# Side-chain swaps in a minibinder for ribosomal protein bS6

The target is small ribosomal subunit protein bS6 from Bacillota.

Target sequence: MRKYEAVFIFAPSVDEERRNGLIERFKGIIETNGSLLSIDEWGSRKLAYEIDDLTEGYYILLNIEAGSDVIDEIDRVTRITDGIIRHMIVREDEK

Starting binder: PEIYFIEVPNEELLKIAIAEIVHDLPPDAIVVWLVGGQWYLVYRDDEGEFVLKKVEGEPEEMKYLRPYPIDVKKLQ

A model of the two together, with the target as the first chain:
Amino acid sequence: MRKYEAVFIFAPSVDEERRNGLIERFKGIIETNGSLLSIDEWGSRKLAYEIDDLTEGYYILLNIEAGSDVIDEIDRVTRITDGIIRHMIVREDEK
Amino acid sequence: PEIYFIEVPNEELLKIAIAEIVHDLPPDAIVVWLVGGQWYLVYRDDEGEFVLKKVEGEPEEMKYLRPYPIDVKKLQ
């Protein structure tokens, strides 16, 4: 089990209900071999540069403790999900 | 590997900047980050996972920087 931070940037067109549904799907995946430690909704903000002709996005950070199989599945699901314009999963150093 | 340097004011912006820019970098890039006086490296490990590593002091990678094309003001 390792700790990961996953940042997701949602397109502005994705409403709260769909974002919540996707987060619940991710939580289900995480709980197969790990735990969702926290959800930080950073909300709408201006992108550092234009992505797919968009200038704003909705940012959510997940703190995850899980096996790498969970991370691989989240990455796979994210890549095929319309509405997530960027994602990044990084592994944190151990203490 | 290509070595880049980015300074951001805090860890919230670090996480945001990693998420926004890493897709625009070469797959073997190493990014040196300075966050409020704390140095970090971001790189891909042998298994392809991105690792955020806290390091003490200025890393030796700073000696081999490439010019960074991304405007750091966009990281606001």

All structures and outcomes here are model predictions, and none has been checked by experiment.

## The binder's first helix and fourth strand

The first variant pairs p.Glu12Lys with p.Phe50Leu and is predicted to bind more tightly than the start. In the binder's first helix, Lys12 rests on target Trp42, as the glutamate does. In its fourth strand, Leu50 keeps the phenylalanine's packing on target Met88 and Val90 and its backbone hydrogen bond to Arg91. Nearby, binder Ala19 replaces Val22 against target Met88, and binder His23 loses a hydrogen bond to the backbone of target His87. Neither swap can be credited alone. Both carry forward into the reference, the best design so far, on which each new variant is built.

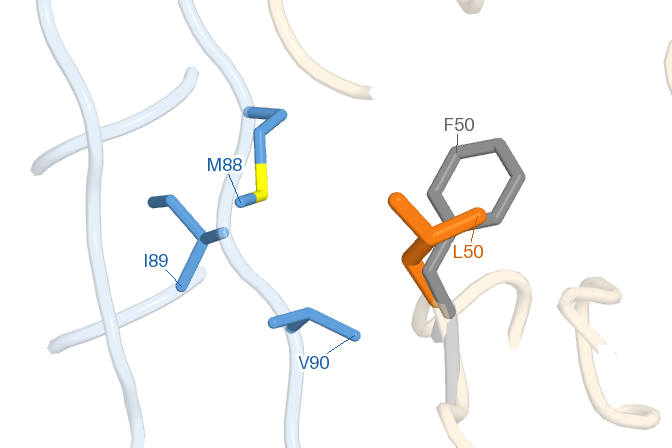
The swap p.Phe50Leu beside target Met88, Ile89 and Val90, with the old side chain gray, the new one orange and target residues blue. Dashes in these pictures mark polar contacts in a single prediction; a bond that most other predictions lack is treated as absent in the text.

With p.Lys53Arg, the binder is expected to bind about as strongly as the reference. Either side chain reaches from the fourth strand to target Asp93, and arginine adds a salt bridge. Competition from water may make that bridge worth little. Lys53 stays.

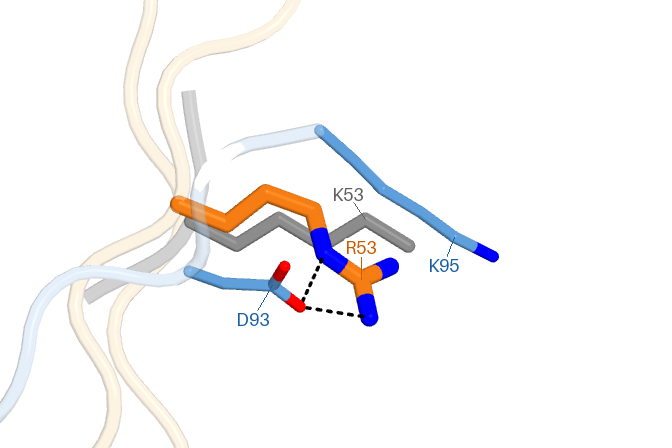
The swap p.Lys53Arg with target Asp93 and Lys95.

The swap p.Ala19Asn is predicted to underperform the reference. Alanine in this helix position touches target Val7 and Met88. Asparagine also reaches Ile9 and Arg86 and hydrogen-bonds to the Val7 backbone. However, binder Asp24 loses its bonds to target Tyr49 and Arg86, and binder Glu20 leaves target Leu47. A larger, polar group in this mostly hydrophobic spot plausibly costs its neighbors more than it adds.

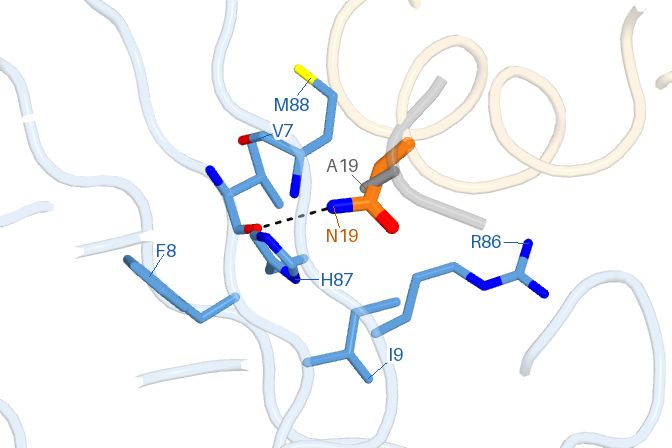
The swap p.Ala19Asn among target Val7, Ile9, Arg86 and Met88.

## A binder loop and the fourth strand

Next comes p.Ile70Phe, probably indistinguishable from the reference in modelled binding. Both residues lean from a binder loop onto target Tyr49, so the aromatic ring finds no new partner. Ile70 stays.

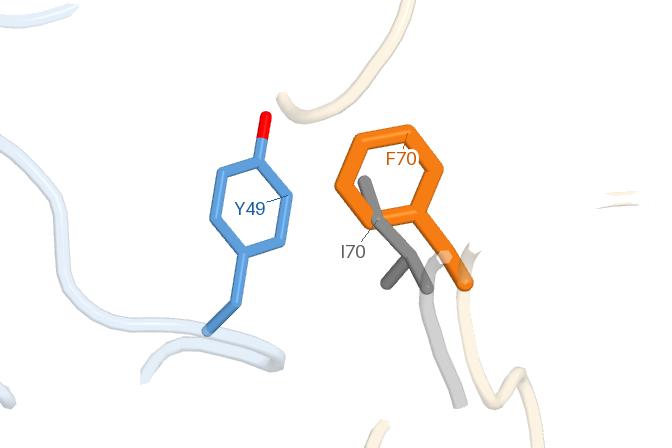
The swap p.Ile70Phe beside target Tyr49.

The variant with p.Val51Leu is computed to bind about as well as the reference. Leucine lies against target Arg91 and Asp93 just as valine does, and these charged residues may offer little to a larger hydrophobic group. Val51 stays.

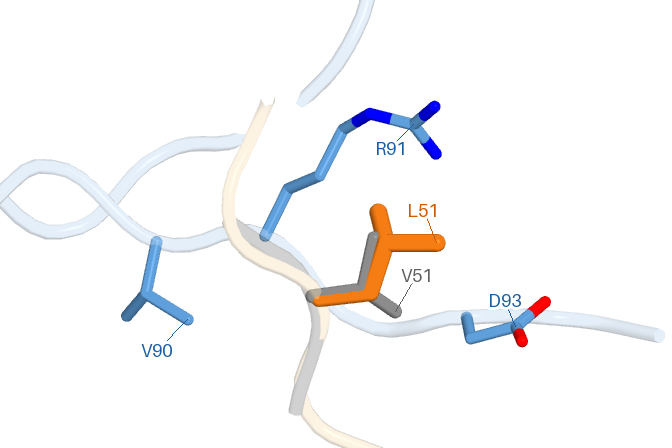
The swap p.Val51Leu with target Val90, Arg91 and Asp93.

## Along the helix face

For p.Ala19Leu, the predicted standing is level with the reference. Leucine keeps target Val7 and Met88 and adds Ile9, Arg86 and His87. Binder Glu20 gains a salt bridge to target Arg86 but gives up its packing on Leu47 and its hydrogen bonds with Ala48 and Tyr49. Gains and losses seem to cancel, and Ala19 remains.

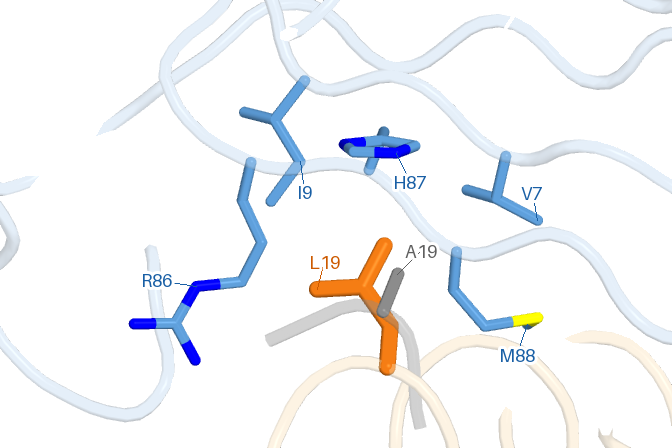
The swap p.Ala19Leu among target Val7, Ile9, Arg86, His87 and Met88.

Consider p.Lys12Trp with p.Tyr43His, a pair predicted to bind far more loosely than the reference. Lysine packs against target Trp42, whereas tryptophan only grazes it. In the binder's third strand, histidine loses the tyrosine's hydrogen bond to target Asp93 and finds no lasting partner. Binder Asp24 also replaces Ile70 in packing on target Tyr49. Either swap could be responsible, and both are dropped.

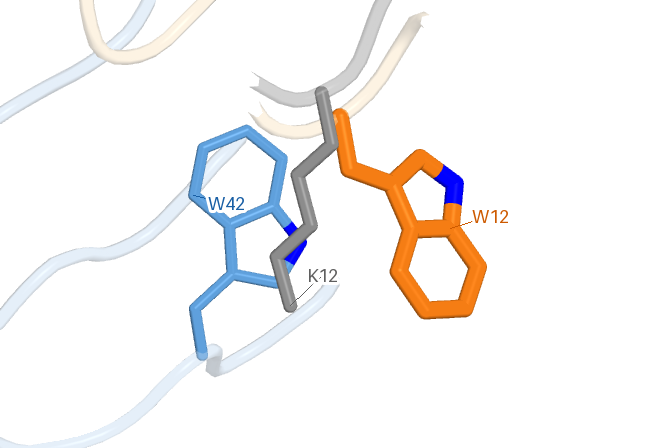
The swap p.Lys12Trp beside target Trp42.

With p.Ile18Leu, the binder is expected to bind more strongly than the reference. Both isomers touch target Met88, which now meets binder Val22 in place of Ala19, while binder Ile70 leaves target Tyr49. Leucine branches farther from the backbone and generally suits helices better, so it may seat this face more comfortably on the methionine. Leu18 joins the reference.

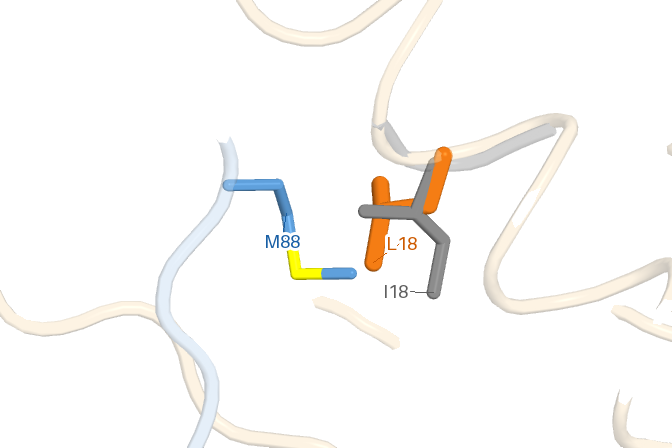
The swap p.Ile18Leu beside target Met88.

The swap p.Glu20Asn is predicted to outperform the reference. Asparagine preserves the glutamate's contacts with the target: packing on Leu47 and Ala48, hydrogen bonds to Tyr59 and the Ala48 backbone, and bonds from its own backbone to Tyr49 and Arg86. Binder loop residues Ile70, Lys74 and Leu75 now meet target Ala48, Lys46 and Leu47, respectively. The shorter, neutral side chain may let that loop settle closer. Asn20 is carried forward.

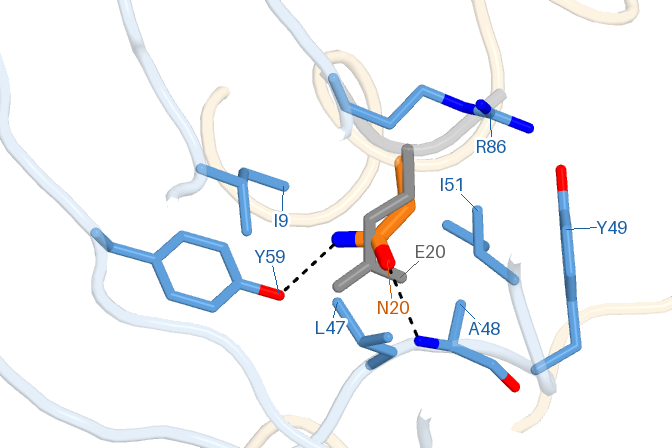
The swap p.Glu20Asn among target Leu47, Ala48, Tyr49, Tyr59 and Arg86.

## The rim of the interface and beyond

Next is p.Leu65Ala, modelled as probably tighter than the reference. Neither side chain at this binder loop position stays in touch with the target, and the only other change is that binder Ala19 loses contact with target Ile9. The contacts do not explain the gain. Ala65 enters the reference.

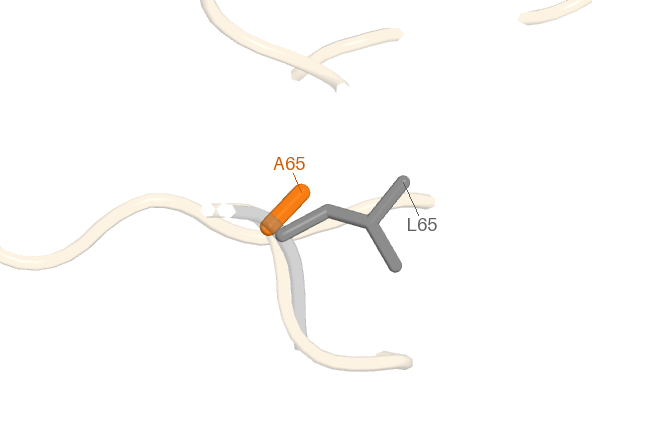
The swap p.Leu65Ala, with no target residue near enough to draw.

The variant combining p.His23Gln and p.Lys53Glu is computed to bind about as strongly as the reference. In the helix, glutamine keeps the histidine's packing on target Arg86 and adds a hydrogen bond to it. In the strand, glutamate trades the lysine's packing on target Asp93 for a glancing touch of Asp93 and Lys95. Neither swap is kept.

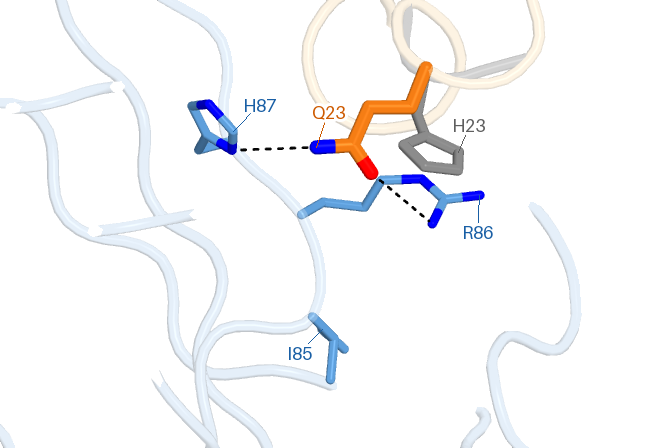
The swap p.His23Gln with target Ile85, Arg86 and His87.

On its own, p.Lys53Glu is predicted to match the reference. It replaces packing on target Asp93 with a negative charge close to that aspartate, which would ordinarily be unfavorable. Since lysine, arginine and glutamate all fare alike, solvent probably screens this position. The reference is unchanged.

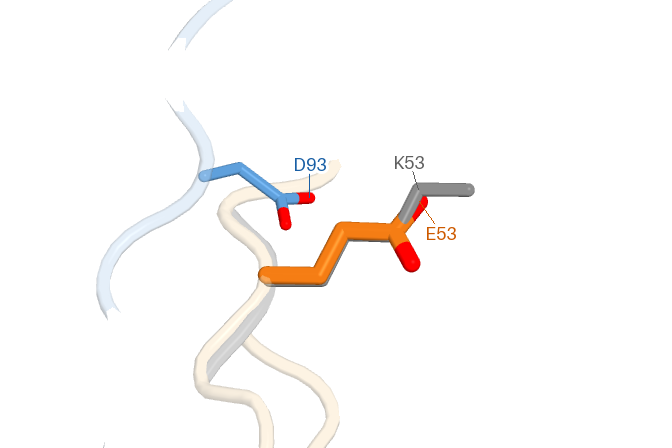
The swap p.Lys53Glu beside target Asp93.

Now take p.His23Asp, probably indistinguishable from the reference in predicted affinity. Aspartate rests on target Arg86 as histidine does, but forms no salt bridge. Opposite charges need suitable geometry as well as proximity to pair. His23 stays.

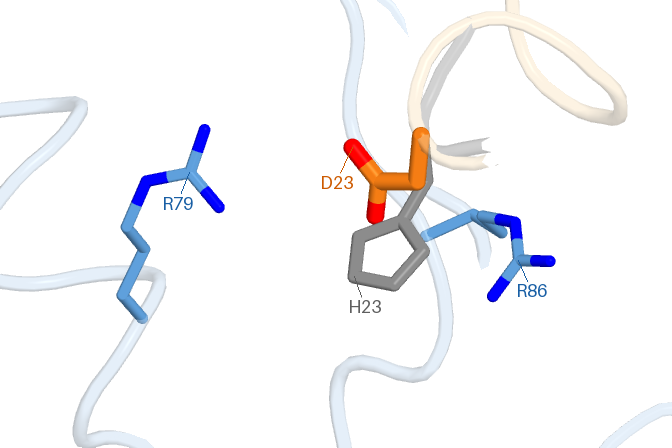
The swap p.His23Asp with target Arg79 and Arg86.

## The binder's helices

With p.Ala19Leu on the current reference, the binder is expected to bind far more weakly. Alanine here touches only target Val7, while leucine also meets Ile9, Tyr59, Arg86, His87 and Met88. Meanwhile binder Val22 leaves target Met88, binder Asp24 loses its salt bridge to target Arg86, and binder Leu75 leaves target Leu47. The same swap is neutral before Leu18, Asn20 and Ala65 arrive, which suggests that the present interface has less room to adjust. It is dropped.

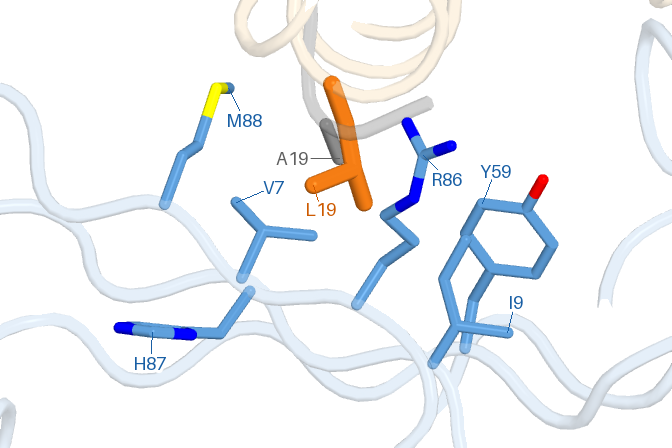
The swap p.Ala19Leu among target Val7, Ile9, Tyr59, Arg86, His87 and Met88.

For p.Ala17Val, the computed standing is even with the reference. Although this position lies in the binder's first helix, neither residue makes a persistent contact with the target. Ala17 stays.

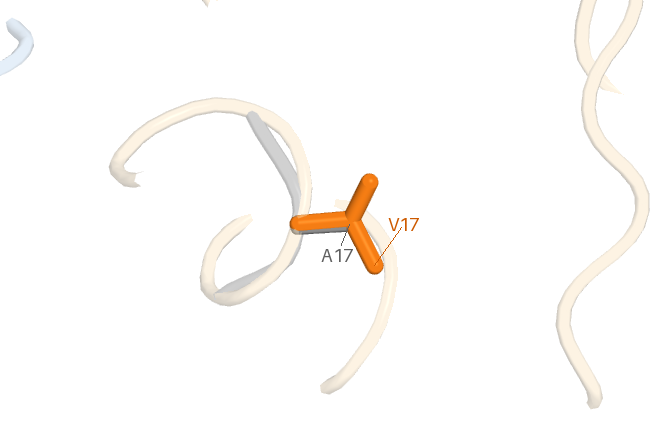
The swap p.Ala17Val, with no target residue within drawing range.

The reversal p.Asn20Glu is predicted to be looser than the reference. Glutamate makes the same hydrogen bonds and even adds packing on target Leu47, while binder Ala19 regains target Ile9. These contacts do not account for the decline, but swaps in both directions favor the shorter, uncharged Asn20, which is retained.

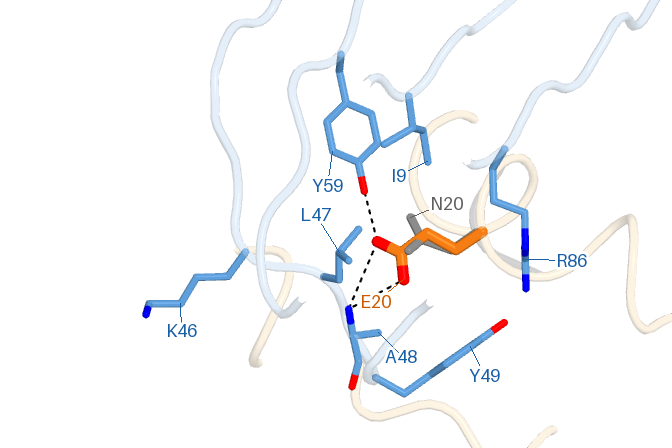
The swap p.Asn20Glu among target Leu47, Ala48, Tyr49, Tyr59 and Arg86.

The variant with p.Met62Lys is modelled to bind about as well as the reference. Neither residue engages the target from this site in the binder's second helix, so the new charge has no partner across the interface. Met62 stays.

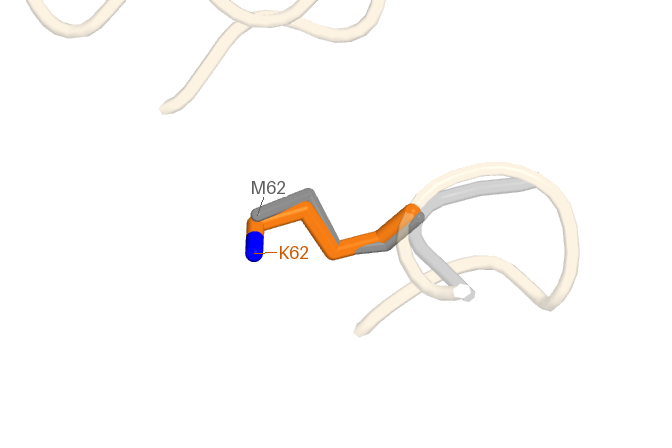
The swap p.Met62Lys, with no target residue close enough to show.

The swap p.Ala19Tyr is predicted to underperform the reference by a wide margin. The ring gives up the alanine's contact with target Val7 and lies on Ile9, Arg86 and Met88. Binder Asn20 loses its hydrogen bonds to target Tyr59 and Arg86, and binder Lys15 shifts from target Met88 to Trp42. Bulk again appears to unsettle the neighbors, and Ala19 remains.

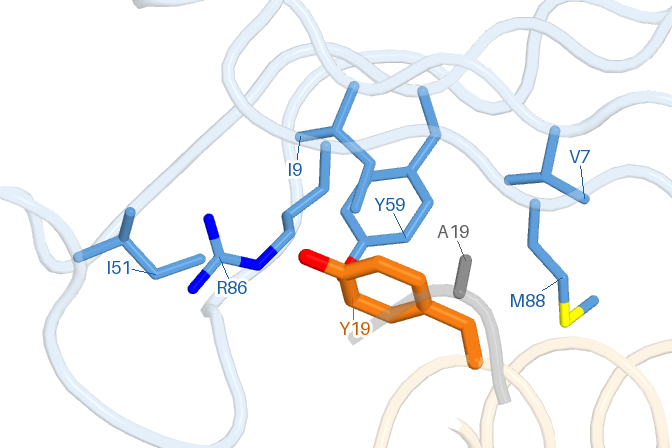
The swap p.Ala19Tyr among target Val7, Ile9, Tyr59, Arg86 and Met88.

## The whole interface

The best design carries p.Glu12Lys, p.Ile18Leu, p.Glu20Asn, p.Phe50Leu and p.Leu65Ala. It is predicted to bind far better than the start, and its interface is modelled with confidence.

Final binder: PEIYFIEVPNEKLLKIALANIVHDLPPDAIVVWLVGGQWYLVYRDDEGELVLKKVEGEPEEMKYARPYPIDVKKLQ

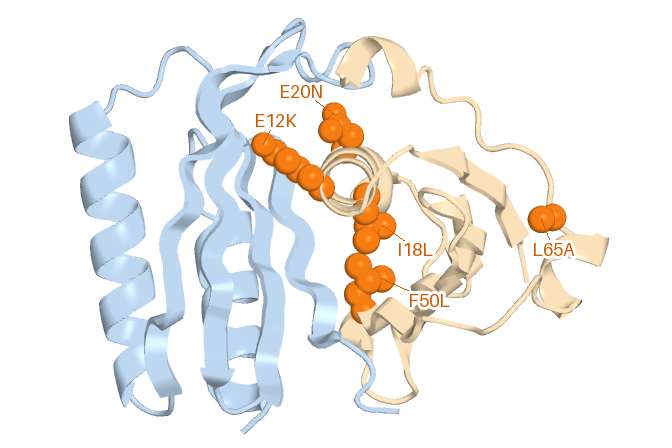
The final complex, with the target pale blue, the binder pale orange and side chains that differ from the start as orange spheres.

The predictions favor a binder that lays a helix across the target's sheet and pairs a strand with its edge. On the helix, hydrophobic Ile16 covers target Trp42, Arg45 and Tyr59, binder Leu18 and Val22 meet target Met88, and a small Ala19 fits against target Val7. Polar binder residues complete this face: neutral Asn20 bonds to target Ala48, Tyr49, Tyr59 and Arg86, Lys15 pairs with target Glu5, and Asp24 pairs with target Arg86. The binder loop bearing Ile70, Lys74 and Leu75 rests on target Lys46 through Ala48.

Along the strand, binder Leu50 and Leu52 make backbone hydrogen bonds to target Arg91, whose charge is met by the binder's acidic Asp45 and Glu49. Position 50 also supplies a hydrophobic side chain for target Met88 and Val90, though the predicted benefit of Leu50 is seen only together with Lys12. Ala65 is favored without any evident contact, while the swaps tried at binder positions 17, 23, 51, 53, 62 and 70 make little difference.

In the binder, the predictions argue against glutamate at 20, the combination of Trp12 and His43, and larger side chains at 19, where extra contacts come at the expense of the neighbors' hydrogen bonds and salt bridges.